User: The target is a cupin type-2 domain-containing protein from Verrucomicrobiota, possibly just one domain of it: MSSRSLLDPNASGIIHLPEAAQFSEAGIVSRTLLDEDGVRMTLFTFTAGQQLTEHATPARALVQILSGACEFSLAGKPTALRAGDFLHMPPGLPHAVLATEAFSMLLVTIRENRSAPANL

The starting binder is a nanobody, numbered sequentially along its chain: EVQLVESGGGLVQPGGSLRLSCAASGSVSSIVGAAWYRQAPGKGRELVAGIIYDGGTYYADSVKGRFTISRDNAKNTLYLQMNSLRPEDTAVYYCAFFIASPDDDETTKYWGQGTLVTVSS

The predicted pose of the binder on its target:
């Protein structure tokens, strides 16, 4: 049994992100806040030293660093980010993440290029 | 399945030019990006230049102004024009394509086999 997201997509809701950002010995935790209409909002926490190796996505990505510090490699260029920083990545941009300190971020992905059969 | 084949490598003197090609074949229906990487002997593979889905380009600082990436979508071919070559550009050059399936939020990275570029006097 699992719930799909922390927010009910059919009701208004409020989450205090600093309190929801709970670190774990597992190293990287993701919690889906909302996943509707091609928009996914995910809260991540990373313990220090954790990383995501270089990858790309068909989705547009918006990132807000909520706490701590990290290094995003954007198309191979390392960029230090810290709490309060906001990052945009267009679809297809290769990127990697390294937690230089324990950090948390809000990730919003937007995907509109998905092909689906039309129901006409 | 996707296959990538690089060509155009060779031996060139400092200051010379080469044009690399990467032809993609197979199931190439949802390309979200493509890039050139290189790996010098004893070094890790590094990103050199790339194109995202909407046509935006990016370059490593070490090649900006000297290298130009381009594509021919009708032929599913990626190009790298390398001008003003230097000995430090000596490496095996690999192309990579980032390809999504219609039902997947992630891409698969496909690599070519590499083409050697040697810049030496």
């Amino acid at each position: 049994m699992s719930s799909r997201s922390l927010l009910d997509p059919n009701a208004s809701g409020i989450i205090h992100l600093p309190e929801a950002a709970q670190f774990s010995e597992a190293g990287i935790v993701s919690r889906t806040l909302l996943d509707e209409d091609g928009v996914r909002m995910t809260l991540f926490t990373f313990t220090a030293g954790q990383q995501l190796t270089e990858h790309a996505t068909p989705a547009r990505a918006l990132v807000q660093i909520l706490s701590g510090a990290c290094e995003f490699s954007l198309a191979g260029k390392p960029t230090a980010l810290r709490a309060g920083d906001f990052l945009h990545m267009p679809p297809g941009l290769p990127h990697a993440v390294l937690a230089t300190e324990a950090f948390s971020m809000l990730l919003v992905t937007i995907r509109e290029n998905r092909s689906a059969p039309a129901n006409l | 399945e996707v296959q990538l084949v690089e060509s155009g490598g060779g031996l060139v003197q400092p200051g010379g030019s080469l044009r690399l090609s990467c032809a993609a074949s197979g199931s190439v229906s949802s390309i979200v990006g493509a890039a050139w990487y290189r790996q010098a002997p004893g070094k890790g593979r590094e990103l050199v230049a790339g194109i995202i889905y909407d046509g935006g380009t990016y370059y490593a600082d070490s090649v900006k102004g000297r290298f130009t990436i381009s594509r021919d979508n009708a032929k599913n071919t990626l190009y790298l024009q390398m001008n003003s070559l230097r000995p430090e550009d000596t490496a095996v050059y690999y192309c990579a394509f980032f390809i999504a399936s219609p039902d997947d939020d992630e891409t698969t990275k496909y690599w070519g086999q590499g083409t050697l570029v040697t810049v030496s006097s």

How does it sit on the target?

Model: Structures and outcomes here are computed rather than measured, with each effect drawn from comparing predicted interfaces. The binder's L47, I52 and Y58 cover a largely nonpolar target patch made of A75, P90, G92, L93 and P94. Binder V32, F98, A100 and T107 lie along target A56 to P58, while binder Y37 and K109 engage target E54. In CDR3, D105 forms salt bridges with target R40 and R111. This design is the first reference.

User: The first candidate is D103W/D105Q, in CDR3. D103 grazes target R114, and D105 has its salt bridges plus a backbone hydrogen bond to target T57. Does it bind worse than the reference?

Model: Yes, it is predicted to be far worse, with no reliable pose. It removes two negative charges and adds a bulky ring, but which change matters is unclear.

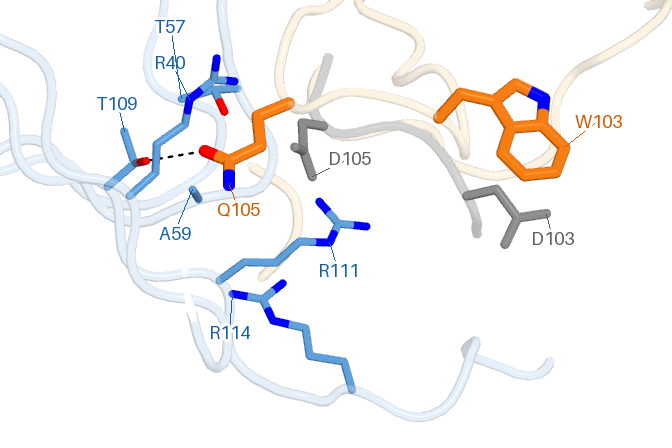
D105Q and D103W near target R40, T57, R111 and R114, with old side chains in gray, new ones in orange and target residues in blue. These views use one predicted model apiece and draw its polar contacts as dashes; a bond that most other predictions lack is treated as absent in the text.

User: Y58, in CDR2, rests on target A75, L93 and P94, and D105 pairs with the two arginines. Does Y58L/D105E help or harm binding?

Model: It harms predicted binding greatly, and no convincing pose emerges. Glutamate keeps the charge but reaches farther, while leucine lacks tyrosine's broad face. Either could spoil the fit.

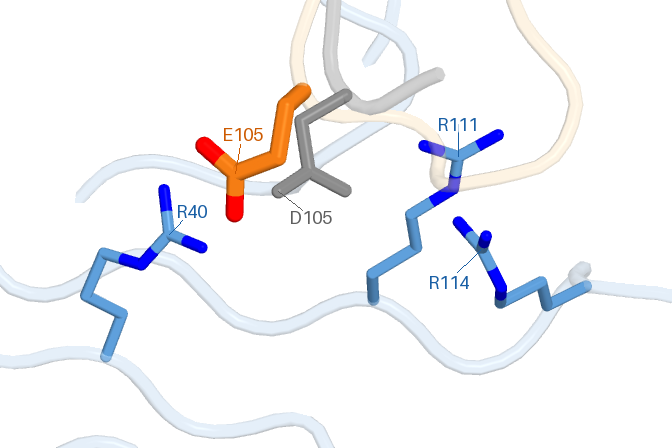
D105E, overlaid on the reference pose, near target R40, R111 and R114.

User: Y58G/D104I changes that same tyrosine and a CDR3 aspartate that brushes target P58 and R114. Does it weaken or strengthen the grip?

Model: It weakens the modelled grip sharply, leaving the placement uncertain. Glycine has no side chain to cover the nonpolar patch, a plausible cause, though D104I may contribute.

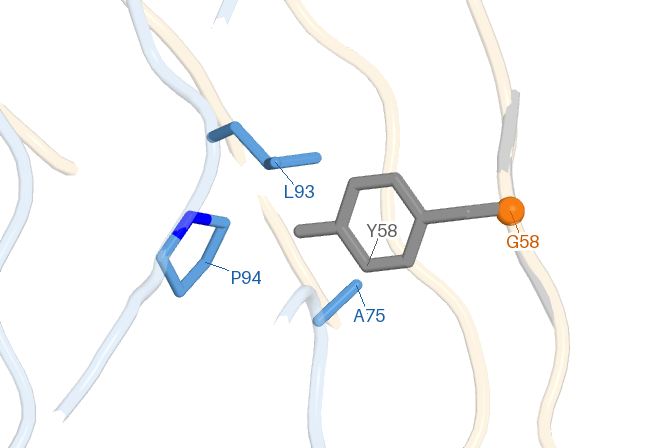
Y58G, overlaid on the reference pose, beside target A75, L93 and P94.

User: Does Y58A/D104E, at the same two positions, compromise binding?

Model: Yes, severely in the prediction, which settles on no dependable pose. D104E is a mild change at a marginal contact, so suspicion falls on replacing the binder's ring with a methyl group.

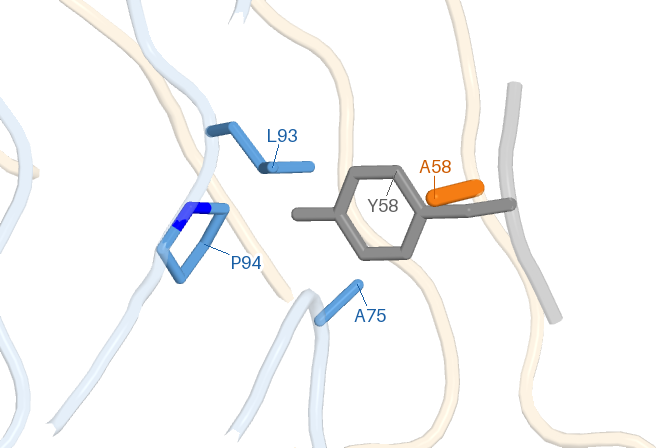
Y58A beside target A75, L93 and P94.

User: I52, in CDR2, packs against target P90, G92 and L93, while D103 just reaches target R114. With I52Y/D103N, would the binder hold more firmly?

Model: No, it is expected to hold far less firmly, and its position is unresolved. Tyrosine may be too large for the space isoleucine fills, although D103N also removes a charge.

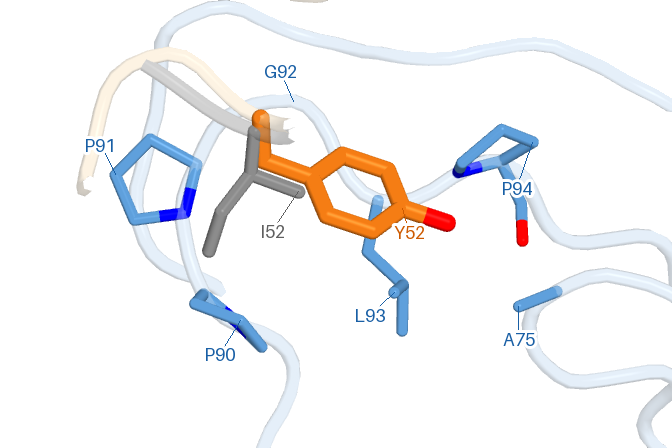
I52Y, overlaid on the reference pose, near target A75 and P90 to P94.

User: Y53F/D103P alters two light contacts, Y53 with target P91 and D103 with target R114. Is it worse than the reference?

Model: Yes, far worse by prediction, without a trustworthy pose. Such faint contacts don't explain that. Proline restricts the backbone and might reshape CDR3.

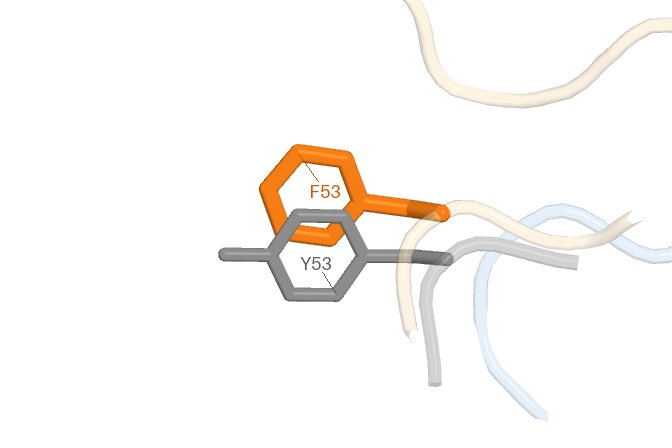
Y53F, with no target residue close enough to be drawn.

User: V32, in CDR1, lies against target P58 and G92, and Y58 covers the nonpolar patch. Does V32I/Y58L help or harm?

Model: The computed harm is large, and no clear pose remains. Isoleucine adds only one carbon, so the missing tyrosine ring is again the likelier cause.

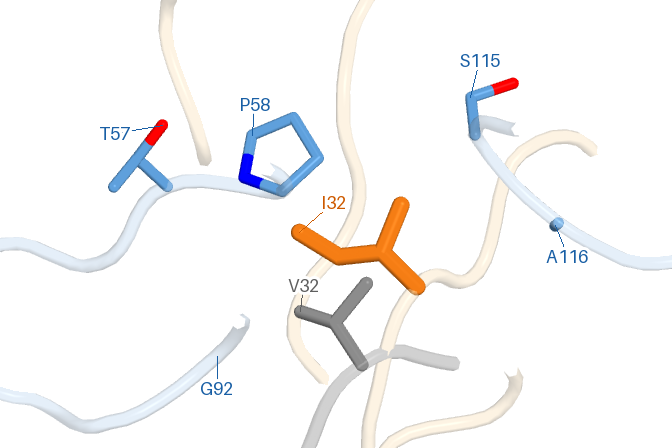
V32I near target T57, P58, G92, S115 and A116.

User: I52Y/F98L changes the isoleucine against target P90, G92 and L93, and the CDR3 phenylalanine against target A56 and P94. Weaker or stronger?

Model: Much weaker, as modelled, with no settled placement. Tyrosine may crowd one spot while leucine underfills the other. Both I52Y candidates fare badly, so F98L cannot be judged separately.

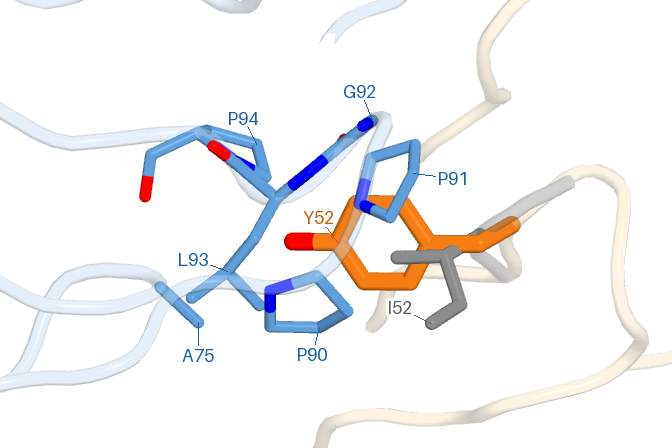
I52Y, overlaid on the reference pose, beside target A75 and P90 to P94.

User: D54, in CDR2, skims target R60, and the backbone of P102, in CDR3, hydrogen-bonds to target R114. Does D54F/P102I compromise binding?

Model: Yes, predicted binding suffers heavily and the pose is unreliable. Losing proline could loosen CDR3, and phenylalanine puts a greasy ring near a charged target residue, but neither explanation is isolated.

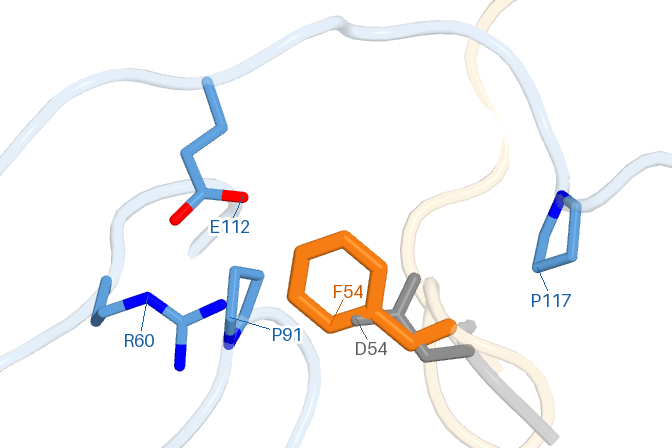
D54F near target R60, P91, E112 and P117.

User: Y53 only grazes target P91, whereas Y58 lies across target A75, L93 and P94. Would Y53D/Y58L hold more firmly?

Model: No, far less firmly in the model, which finds no credible pose. Y58L has now fared badly with three different partners, suggesting that a nonpolar side chain alone is not enough there.

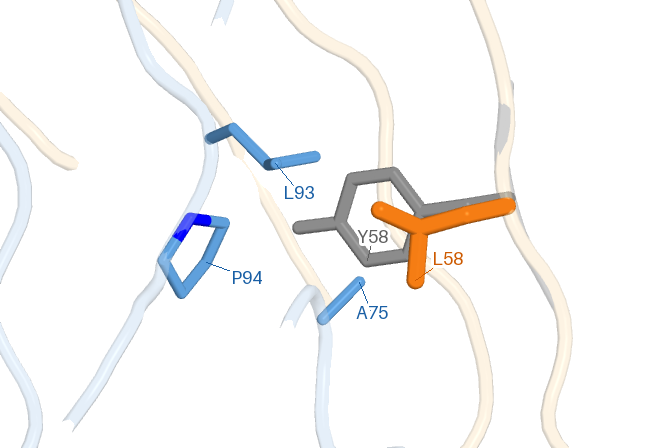
Y58L, overlaid on the reference pose, beside target A75, L93 and P94.

User: D104P/D105F replaces the aspartate brushing target P58 and R114 and the one bridging to target R40 and R111. Is it worse than the reference?

Model: No, it is predicted to be better, and it becomes the reference. F105 packs against target R40, A59, T109 and R111 and keeps the backbone hydrogen bond to T57. P104 lightly touches target P58 and R111.

The salt bridges are evidently dispensable. Arginine has a hydrocarbon stem and a flat end that can both lie against a ring, so phenylalanine may fill this site in a way glutamine and glutamate cannot. Proline may also steady the loop, and the two mutations share the credit.

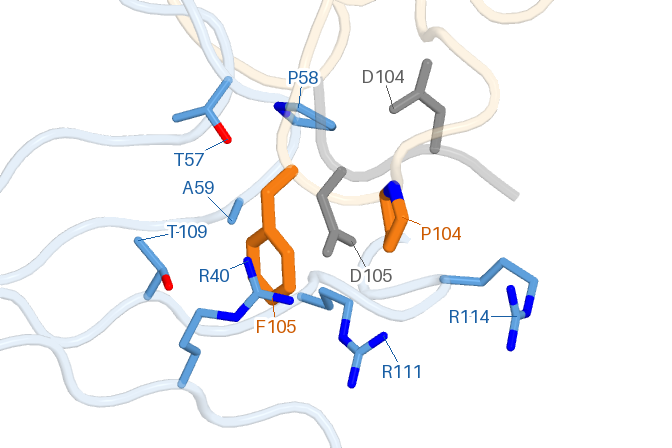
D105F and D104P among target R40, T57, P58, A59, T109, R111 and R114.

User: G33, in CDR1, has no steady target contact, and I52 sits against target P90, G92 and L93. Does G33S/I52L help or harm?

Model: It helps, according to the prediction, so both mutations join D104P/D105F in the reference. S33 nestles against target G92 and hydrogen-bonds to its backbone, while L52 keeps isoleucine's partners. Glycine leaves its backbone accessible, which suits a small polar neighbor like serine. The new bond is a likely source of the gain, though leucine may also fit better.

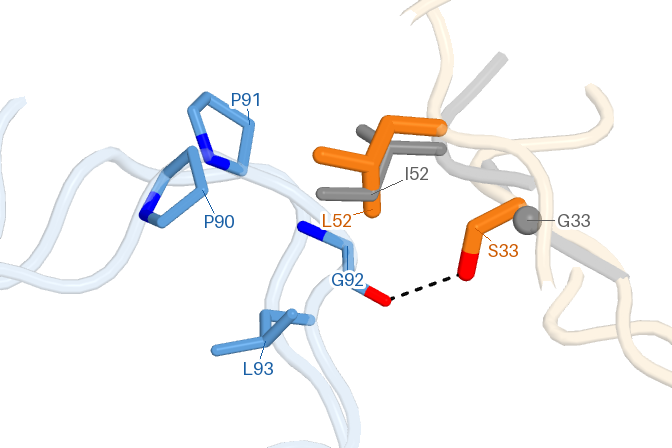
I52L and G33S beside target P90, P91, G92 and L93.

User: In this reference, binder G55 makes no lasting contact, and the P104 backbone hydrogen-bonds to target R111. Does G55L/P104F weaken or strengthen the grip?

Model: It weakens the predicted grip, so the reference stands. L55 gains no stable contact. F104 packs against target R111, but the hydrogen bond goes, and binder F105 loses its hold on target T57, A59 and T109. That suggests proline helps position its neighbor, though G55L could also carry a cost.

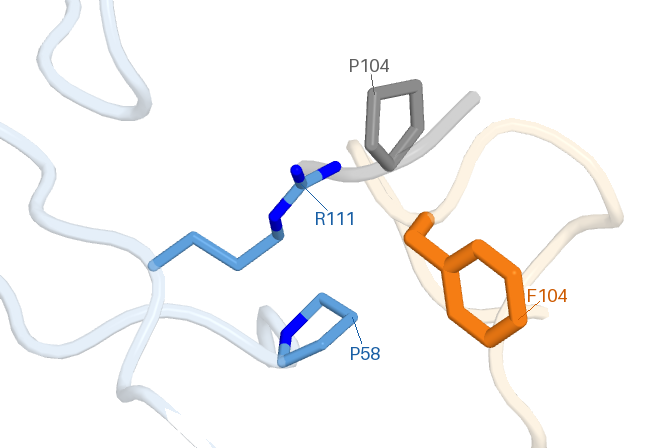
P104F near target P58 and R111.

User: S33R/P104Q changes the residues bonded to target G92 and R111, respectively. Does it compromise binding?

Model: Yes, the expected loss is large, with no well-defined pose. Arginine is probably too long for serine's niche, and glutamine gives up proline's rigidity.

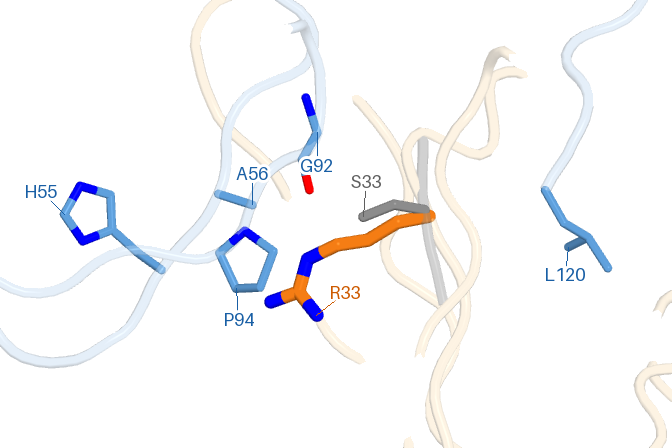
S33R near target H55, A56, G92, P94 and L120.

User: Binder D54 now has no consistent contact, and D103 only brushes target R40. Would D54S/D103T hold more firmly?

Model: No, less firmly, as computed. Neither new residue touches the target steadily. Binder P104 loses its bond to target R111, and binder T107 its packing on target P58. The aspartates may support loop shape or offer favorable charge near the target's arginines.

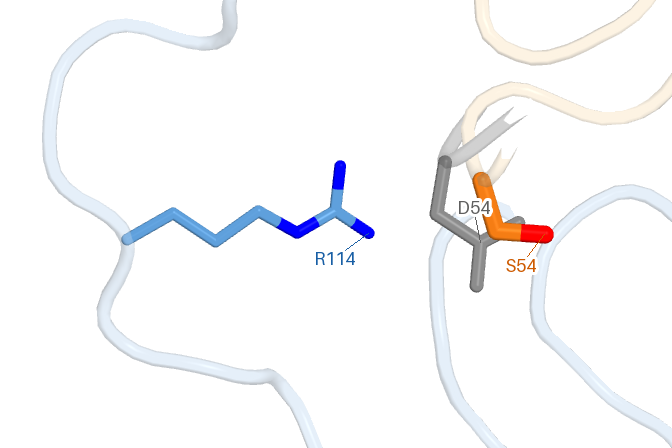
D54S near target R114.

User: S33L/L52F replaces the serine bonded to target G92 and the leucine against target P90, G92 and L93. Is it worse than the reference?

Model: Yes, it is predicted to be far worse. L33 meets target P94 and cannot make serine's hydrogen bond, while F52 keeps only G92. Binder Y58 loses target L93 and P94, which a new hydrogen bond from binder K109 to the backbone of target E54 does not offset. The added bulk probably pushes the binder off the patch.

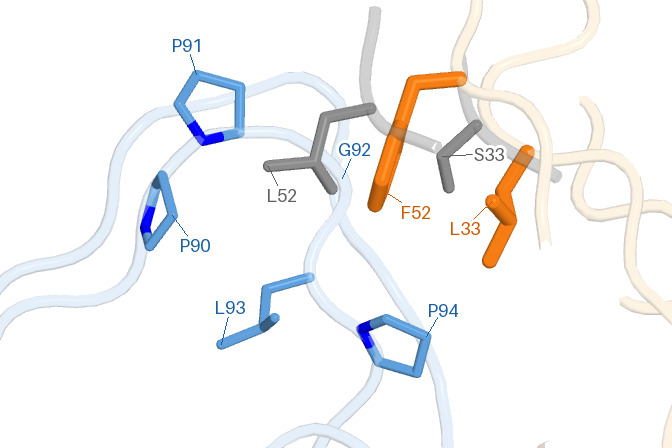
L52F and S33L beside target P90 to P94.

User: V32 now rests on target P58, and Y58 still covers target A75, L93 and P94. Does V32R/Y58E help or harm?

Model: It does major harm in the prediction, and no firm pose is found. Both mutations put charges against nonpolar surface, where shedding water is likely to be costly.

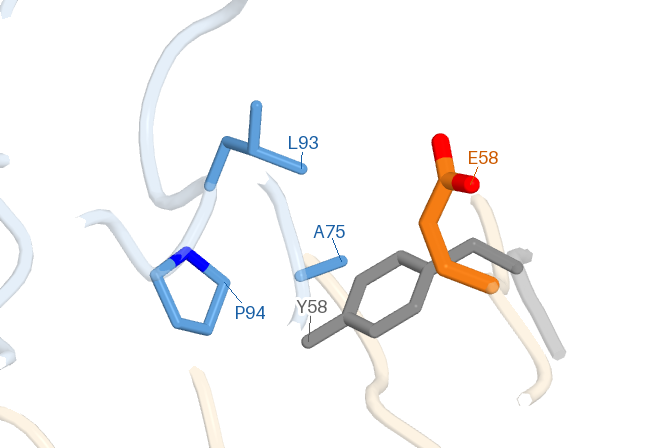
Y58E beside target A75, L93 and P94.

User: Which design is best overall?

Model: The one carrying G33S/I52L/D104P/D105F: EVQLVESGGGLVQPGGSLRLSCAASGSVSSIVSAAWYRQAPGKGRELVAGILYDGGTYYADSVKGRFTISRDNAKNTLYLQMNSLRPEDTAVYYCAFFIASPDPFETTKYWGQGTLVTVSS

It is predicted to bind far better than the start, with a moderately confident interface. In it, binder framework residues R71 and N73 also rest against target L120.

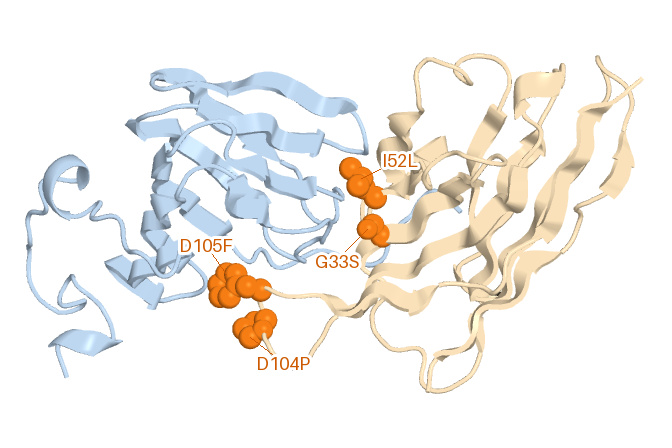
The whole final complex, with the target pale blue, the binder pale orange and side chains that differ from the start as orange spheres.

User: What does this target want from a binder?

Model: The predictions favor close nonpolar packing, supported by hydrogen bonds to the target's backbone. Over target A75 and P90 to P94, they favor tyrosine at binder position 58, leucine at 52 and a small hydrogen-bonding serine at 33. At target R40, A59, T109 and R111, they favor phenylalanine at binder 105, with proline before it.

The best design also keeps binder V32, L47 and F98 for packing, T107 bonded to the backbone of target A56, and Y37 and K109 engaging target E54. Of those, only V32 and F98 are varied.

The predictions argue against shrinking or charging binder Y58, placing aromatics at 52 or long side chains at 33, and giving up P104. They also caution against treating D54 and D103 as free to change because they touch so little. Every candidate pairs two mutations, so these preferences for single positions remain inferences.